# Tuning a nanobody against a DUF2237 domain-containing protein

The target is a DUF2237 domain-containing protein, possibly just one domain of it, with this sequence: MSPKNVLGTELKSCSCSPMTGWYRDGSCRTDISDQGMHTVCAVITEQFLSYSKAQGNDLSTPQIGFPGLKKGDHWCLCAPRWKEAFEDGMAPLIDLEATDESTLKLIDMDVLKKFSHNR

The binder is a nanobody (VHH) that starts as: QVQLVESGGGLVQAGGSLRLSCAASGSSISDYFPGWYRQAPGKQRELVAVIYFGDLTIYADSVEGRSTISSDNAKNTVYLQLSSLKPEDTAVYYCNAYDPNLEPNPALADYWGQGTQVTVSS

Here is the predicted structure of the unmutated complex.
């Protein structure tokens, strides 16, 4: 079965520049091995990067296999990390068409719709 | 690195309960997303439960309503409470810890215990 997004349609690519996803194939698709649930296609902001670093998840520093993120990048974030940010008022906008349907296990659709980013 | 040791398995009659424990050492379990997996003979390993930030949980459908995952940071331990046990719950149960701060390098993010046997008799 083809992966579906939170809207119930075909899961779209999140980003290939930077190359994102649990499988580094541009998609926020997931499976049982992806315990972090890298399913939320987020549009990165400087505010979110600073917040995430303060929470112990530095997404701005390049490393082997990770380009370092900048404002405007699209990235498949851990759904639990996005929810943490939402509860702290720091969550970035989401590309719903590129956000895997499994995100709904942790985050209500009503919340996700309020953070929708237009493609 | 974190080391994980499971305990609390054993033989139990159907309808019974067990609490599995996963003691962490070398690092604080609060730095990880811990989970429980199980593998029955001749089957693939499957997810049982994951806990995020000590309070946000996901359960497999097969155990939802009959299991509770929790963590105790002071004891550096993760628990899986199993109730209303069925023979199909017979498996080796594995504790796992995923390091969510290794986002750049997920291939190195998983740590596993050696497992504890749960056997449910009818």
């Amino acid at each position: 079965m083809s992966p579906k997004n939170v809207l119930g349609t075909e899961l779209k690519s999140c980003s290939c520049s930077p190359m994102t996803g649990w499988y580094r194939d541009g998609s926020c698709r997931t499976d049982i091995s992806d315990q972090g649930m890298h399913t939320v296609c987020a549009v990165i902001t400087e505010q979110f990067l600073s917040y995430s670093k303060a929470q112990g998840n530095d997404l701005s520093t390049p490393q082997i296999g990770f380009p370092g993120l900048k404002k405007g990048d699209h990235w498949c974030l851990c759904a639990p990390r996005w929810k943490e940010a939402f509860e702290d008022g720091m969550a970035p906008l989401i590309d719903l068409e590129a956000t895997d349907e499994s995100t709904l296990k942790l985050i209500d659709m009503d919340v996700l719709k309020k953070f929708s980013h237009n493609r | 690195q974190v080391q994980l040791v499971e305990s609390g398995g054993g033989l139990v009659q159907a309808g019974g309960s067990l609490r599995l424990s996963c003691a962490a050492s070398g690092s604080s379990i609060s730095d990880y997303f811990p989970g429980w997996y199980r593998q029955a003979p001749g089957k693939q390993r499957e997810l049982v439960a994951v806990i995020y930030f000590g309070d946000l949980t996901i359960y497999a459908d097969s155990v939802e309503g009959r299991s509770t995952i929790s963590s105790d940071n002071a004891k550096n331990t993760v628990y899986l409470q199993l109730s209303s046990l069925k023979p199909e719950d017979t498996a080796v149960y594995y504790c796992n810890a995923y390091d969510p701060n290794l986002e750049p390098n997920p291939a190195l993010a998983d740590y596993w215990g050696q497992g504890t046997q749960v056997t449910v008799s009818s």

The target site spans loops (including Q35, M37, H38 and G56 to L59), a strand (W75 to C78) and helices (including P80, R81, K105 and L106). Residues are numbered sequentially along each chain, not by an antibody scheme. All structures and outcomes here come from computation, not measurement. Each step modifies the best design so far and is compared with it.

## 1. Positions 28 and 104

What follows from S to T at position 28 and P to G at position 104? S28, in CDR1, has no steady target contact, while P104, in CDR3, rests against target Q63 and F66.

The design ranks higher, and both changes are kept. T28 still makes no steady contact, and G104 only grazes target R24 and Q63 to F66. Binder N101 gains a hydrogen bond to the target G56 backbone, while binder E103 loses one to target H38. Glycine may let CDR3 resettle, though neither change is tested alone.

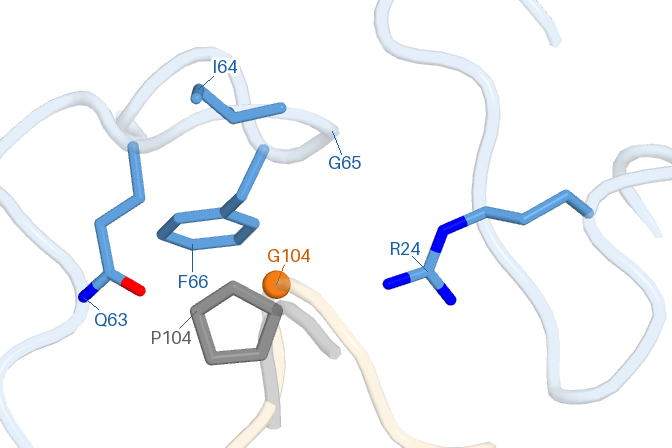
P to G at position 104, with the old side chain gray, the new residue orange, and target R24 and Q63 to F66 blue. Here and below, any dashes link polar atoms that lie close in one sampled model; the text counts only contacts that most of the models share.

## 2. Positions 50 and 98

How do V to Q at position 50 and Y to L at position 98 fare? V50 touches target Q35; Y98 lies against target W22, Q35, G36 and H38, hydrogen bonding to the last.

This pair ranks far lower and is dropped. Q50 hardly reaches target Q35, L98 keeps only that contact, and binder F33 loses its backbone hydrogen bond to it. Disturbed packing around this glutamine is a likely cause.

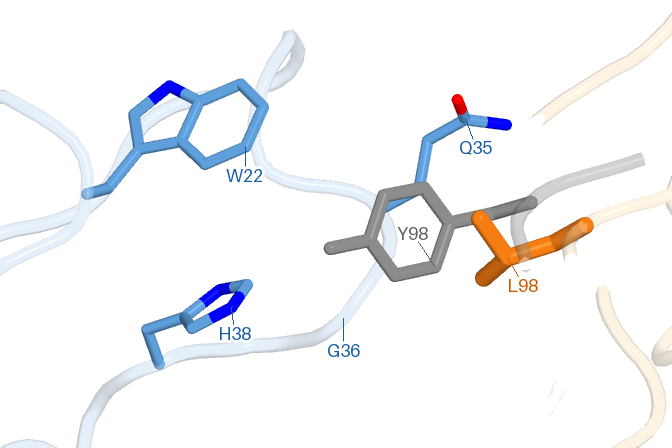
Y to L at position 98, with target W22, Q35, G36 and H38.

## 3. Positions 52 and 103

What about Y to N at position 52 with E to D at position 103? Y52 hydrogen bonds to the target Q35 backbone and packs against target P80 and L106. E103 touches target L59 and F66, and its backbone bonds to target R24.

The changes are predicted to destabilize the complex greatly and are discarded. No reliable pose emerges, so it is only a guess that the shorter side chains miss their partners.

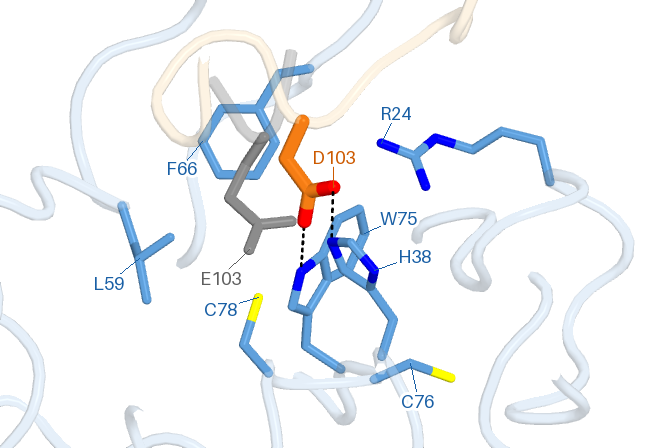
E to D at position 103, with target residues including R24, L59 and F66.

## 4. Position 58

I58, in CDR2, sits against target M37 and L106. What does I to Y at position 58 do?

The ranking is about the same, and isoleucine stays. Y58 leans on target K105 instead, perhaps trading one contact patch for another of similar worth.

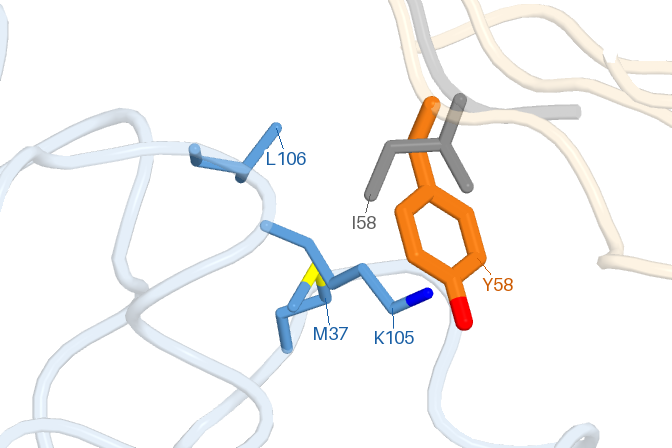
I to Y at position 58, with target M37, K105 and L106.

## 5. Positions 52 and 58

Y52 bonds to the target Q35 backbone, and I58 touches target M37 and L106. What comes of Y to F at position 52 with I to R at position 58?

The variant ranks far lower and is set aside. F52 packs against target M37, P80 and L106 but lacks the hydroxyl for the hydrogen bond. R58 still touches target M37 but brings positive charge near target K105. Either the lost bond or repulsion could be responsible.

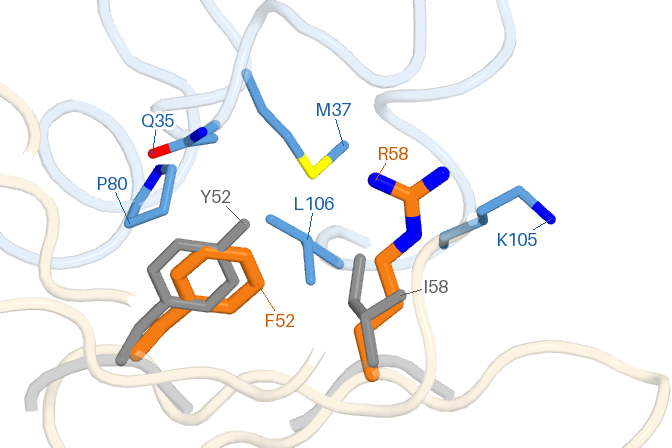
Y to F at position 52 and I to R at position 58, with target Q35, M37, P80, K105 and L106.

## 6. Positions 52 and 110

How does the design respond to Y to S at position 52 and D to L at position 110? Y52 bridges target Q35, P80 and L106, whereas D110 merely brushes target Q35.

It ranks far lower, and neither change is kept. The pose is too uncertain to read, but serine probably cannot fill the ring's place.

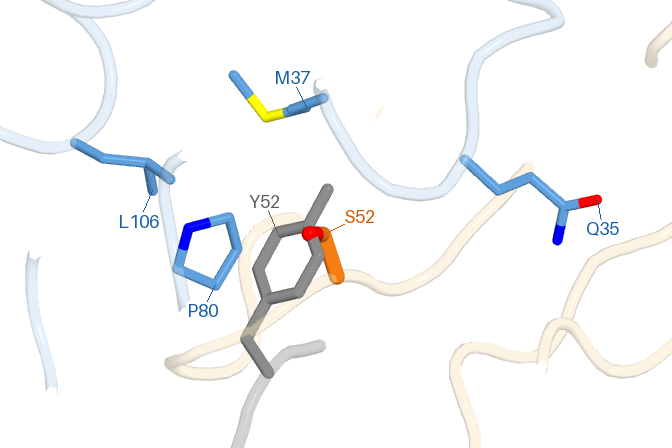
Y to S at position 52, with target Q35, M37, P80 and L106.

## 7. Positions 52 and 98

Y52 and Y98 hydrogen bond to target Q35 and H38, respectively. What happens with Y to R at position 52 and Y to H at position 98?

Strong destabilization is predicted, so both tyrosines stay. There is no trustworthy pose, though charged arginine plausibly suits the nonpolar target P80 and L106 poorly.

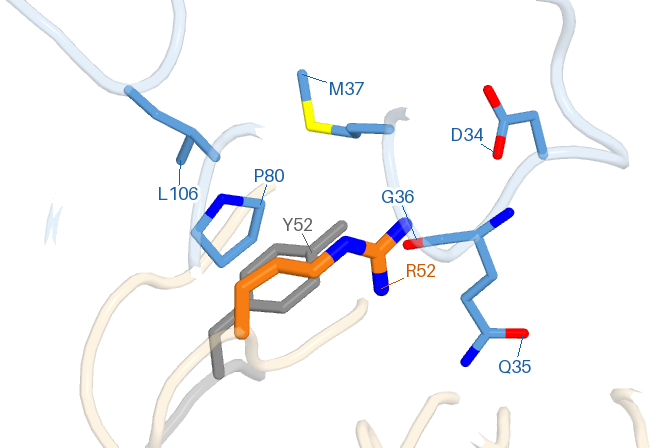
Y to R at position 52, laid onto the earlier design's pose, with target D34 to M37, P80 and L106.

## 8. Positions 58 and 98

What results from I to H at position 58 with Y to F at position 98? I58 contacts target M37 and L106, and Y98 bonds to target H38.

The pair ranks lower and is dropped. F98 preserves the ring's packing without the hydrogen bond, and H58 shifts to target K105. Either difference may account for the decline.

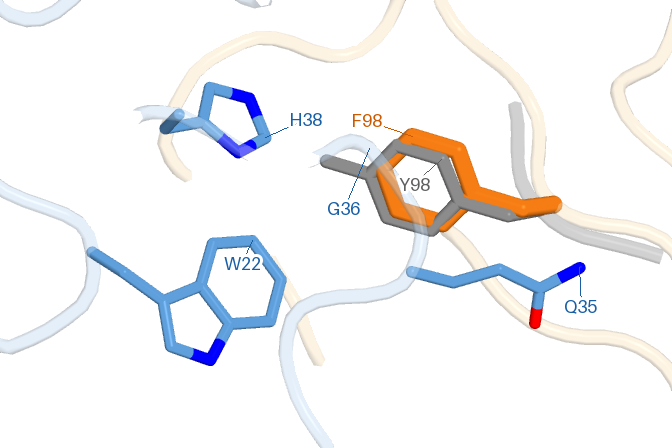
Y to F at position 98, with target W22, Q35, G36 and H38.

## 9. Positions 54 and 102

Neither G54 nor L102 steadily touches the target. Do G to D at position 54 and L to R at position 102 matter?

They are predicted to stabilize the complex, and both carry forward. Neither new residue makes a steady contact, so the effect may be indirect. Binder P100 gains a backbone hydrogen bond to target R81, and binder N101 and E103 gain packing on target G56 and H38, respectively. Binder Y98 loses its bond to target H38.

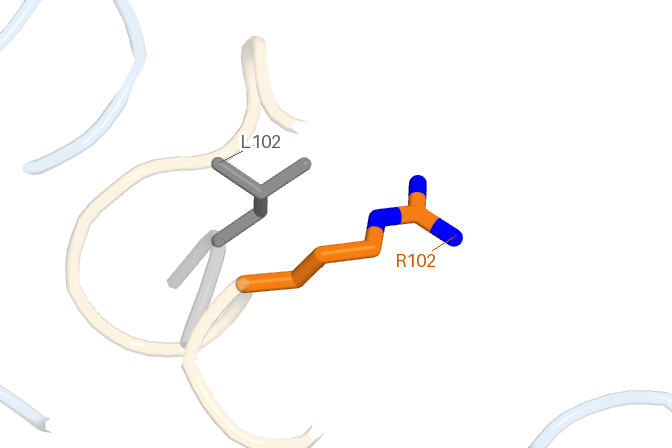
L to R at position 102, with no target residue near enough to draw.

## 10. Positions 98 and 101

What is the effect of Y to S at position 98 and N to G at position 101? Y98 now touches target Q35 and G36, while N101 hydrogen bonds to target R81 and the target G56 backbone.

The result ranks far lower and is discarded. S98 has no steady contact, G101 only skims target G56 and N57, and binder F33 loses its bond to target Q35. Trimming both side chains probably removes too much support.

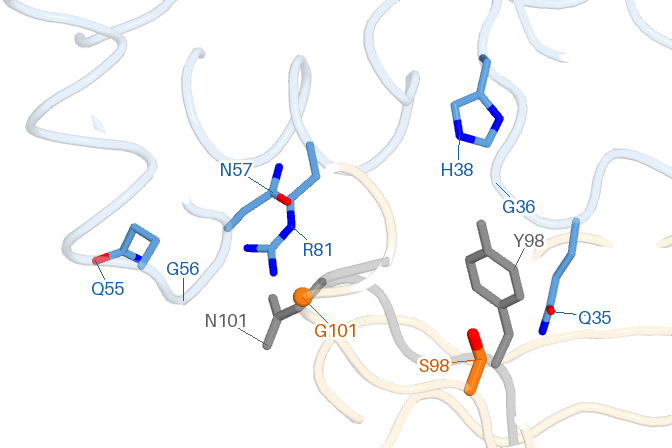
Y to S at position 98 and N to G at position 101, with target residues including Q35, G56 and R81.

## 11. Position 56

Binder L56 lies against target K83 and L106. How does L to I at position 56 compare?

It ranks lower, so leucine stays. I56 has the same partners, but binder P100 now touches target R81 without its hydrogen bond. Branching nearer the backbone may shift the fit.

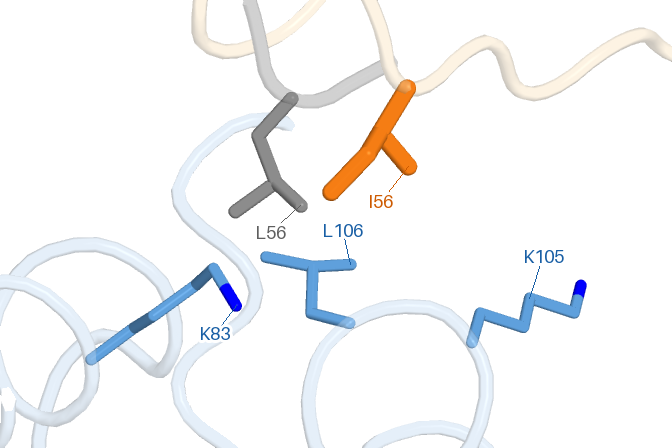
L to I at position 56, with target K83, K105 and L106.

## 12. Position 98

With Y98 resting on target Q35 and G36, what does Y to V at position 98 bring?

The design ranks higher and becomes the best design so far. V98 packs against target Q35, and binder N101 gains contact with target N57. With the bond to target H38 already gone, compact valine may let CDR3 sit better. Earlier replacements here all came with a second change, so they are not directly comparable.

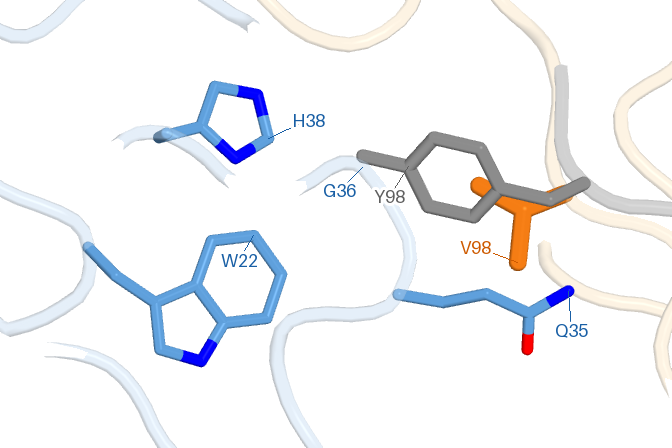
Y to V at position 98, with target W22, Q35, G36 and H38.

## 13. Positions 50 and 106

Where do V to T at position 50 and P to V at position 106 lead? V50 touches target Q35, and binder P106 lies on target G65 and F66.

Predicted to destabilize the complex, they are dropped. T50 retains its contact, but V106 only brushes target R24, I64 and G65, and binder E103 loses a hydrogen bond to target N57. Proline's rigidity may help hold CDR3 in place.

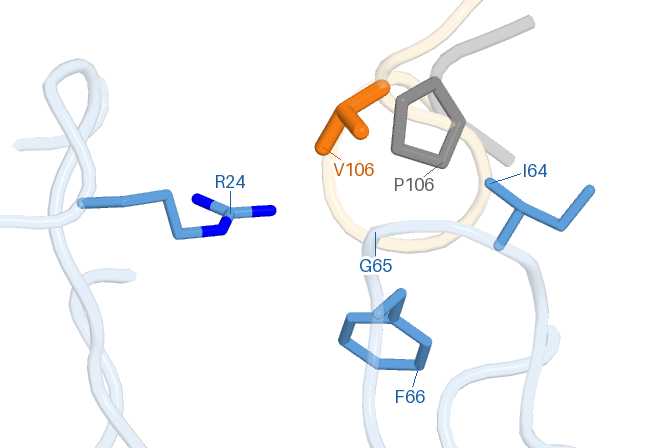
P to V at position 106, with target R24, I64, G65 and F66.

## 14. Position 102

R102 only grazes target W22. What happens with R to Y at position 102?

The design ranks far lower, so arginine stays. Y102 scarcely meets target Q63, while binder P100 and E103 lose hydrogen bonds to target R81 and W75, respectively. This position seems to act through its neighbors.

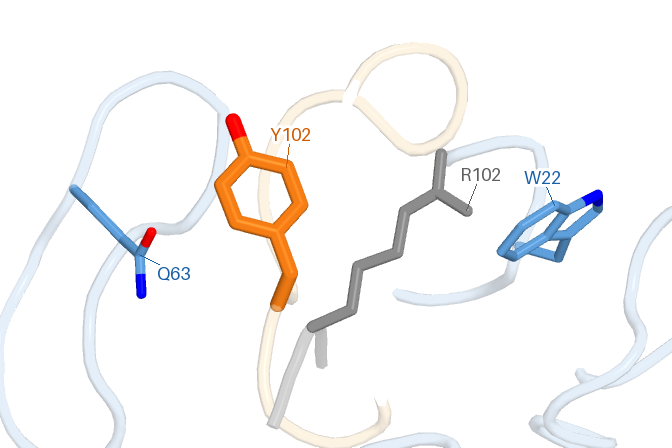
R to Y at position 102, with target W22 and Q63.

## 15. Positions 50 and 102

V50 packs against target Q35, and R102 skims target W22. How do V to T at position 50 and R to T at position 102 fare?

They rank lower and are not kept. T50 holds its contact, T102 lightly touches target N57, and binder E103 trades target W75 and L77 for target R24 and F66. A shifted CDR3 could explain this, but T50, shared with step 13, may also cost something.

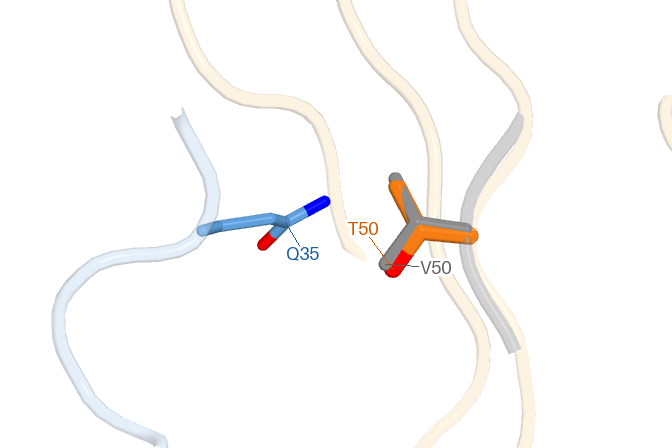
V to T at position 50, with target Q35.

## 16. Positions 101 and 103

What follows from N to S at position 101 and E to D at position 103? N101 bonds to target G56 and R81. E103 bonds to target N57, W75 and the C78 backbone, and also packs against target H38, L59 and L77.

The variant ranks lower and is dropped. S101 touches only target N57, and D103 keeps only the bond to target W75. Both shorter side chains probably lack reach.

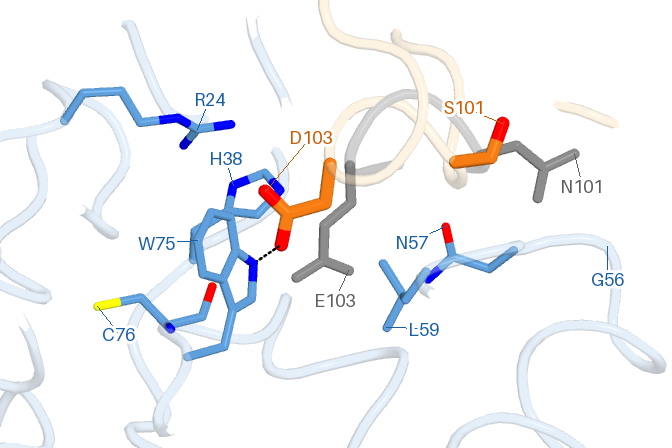
N to S at position 101 and E to D at position 103, with target residues including G56, N57 and W75.

## What this target wants from a binder

The best design overall comes from step 12 and ranks far higher than the start, with a confidently predicted interface. It carries T28, D54, V98, R102 and G104: QVQLVESGGGLVQAGGSLRLSCAASGSTISDYFPGWYRQAPGKQRELVAVIYFDDLTIYADSVEGRSTISSDNAKNTVYLQLSSLKPEDTAVYYCNAVDPNREGNPALADYWGQGTQVTVSS

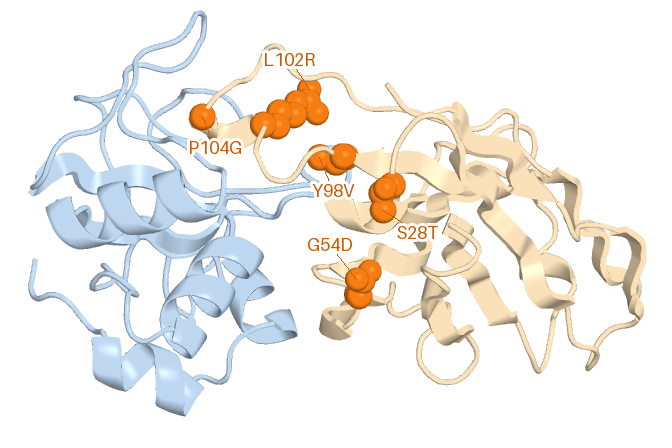
The final complex, with the target pale blue, the binder pale orange and side chains that differ from the start as orange spheres.

The predictions favor surrounding target Q35 with hydrogen bonds from binder Y37, Y52, N96 and the F33 backbone, plus compact nonpolar packing from V50 and V98. Against the target helices, they favor the aromatic and aliphatic CDR2 residues Y52, F53, L56 and I58, with tyrosine tolerated at 58.

In CDR3, they favor polar side chains with enough reach: N101 for target G56 and R81, and E103 for target N57, W75 and C78. The binder P100 backbone also bonds to target R81, and binder P106 covers target G65 and F66. Binder R102 appears to support this arrangement despite little direct contact.

The predictions argue against isoleucine at binder position 56 and tyrosine at 102, each tested alone. Paired changes also suggest avoiding any replacement of Y52, polar residues at 50, positive charge at 58, and shorter side chains at 101 and 103.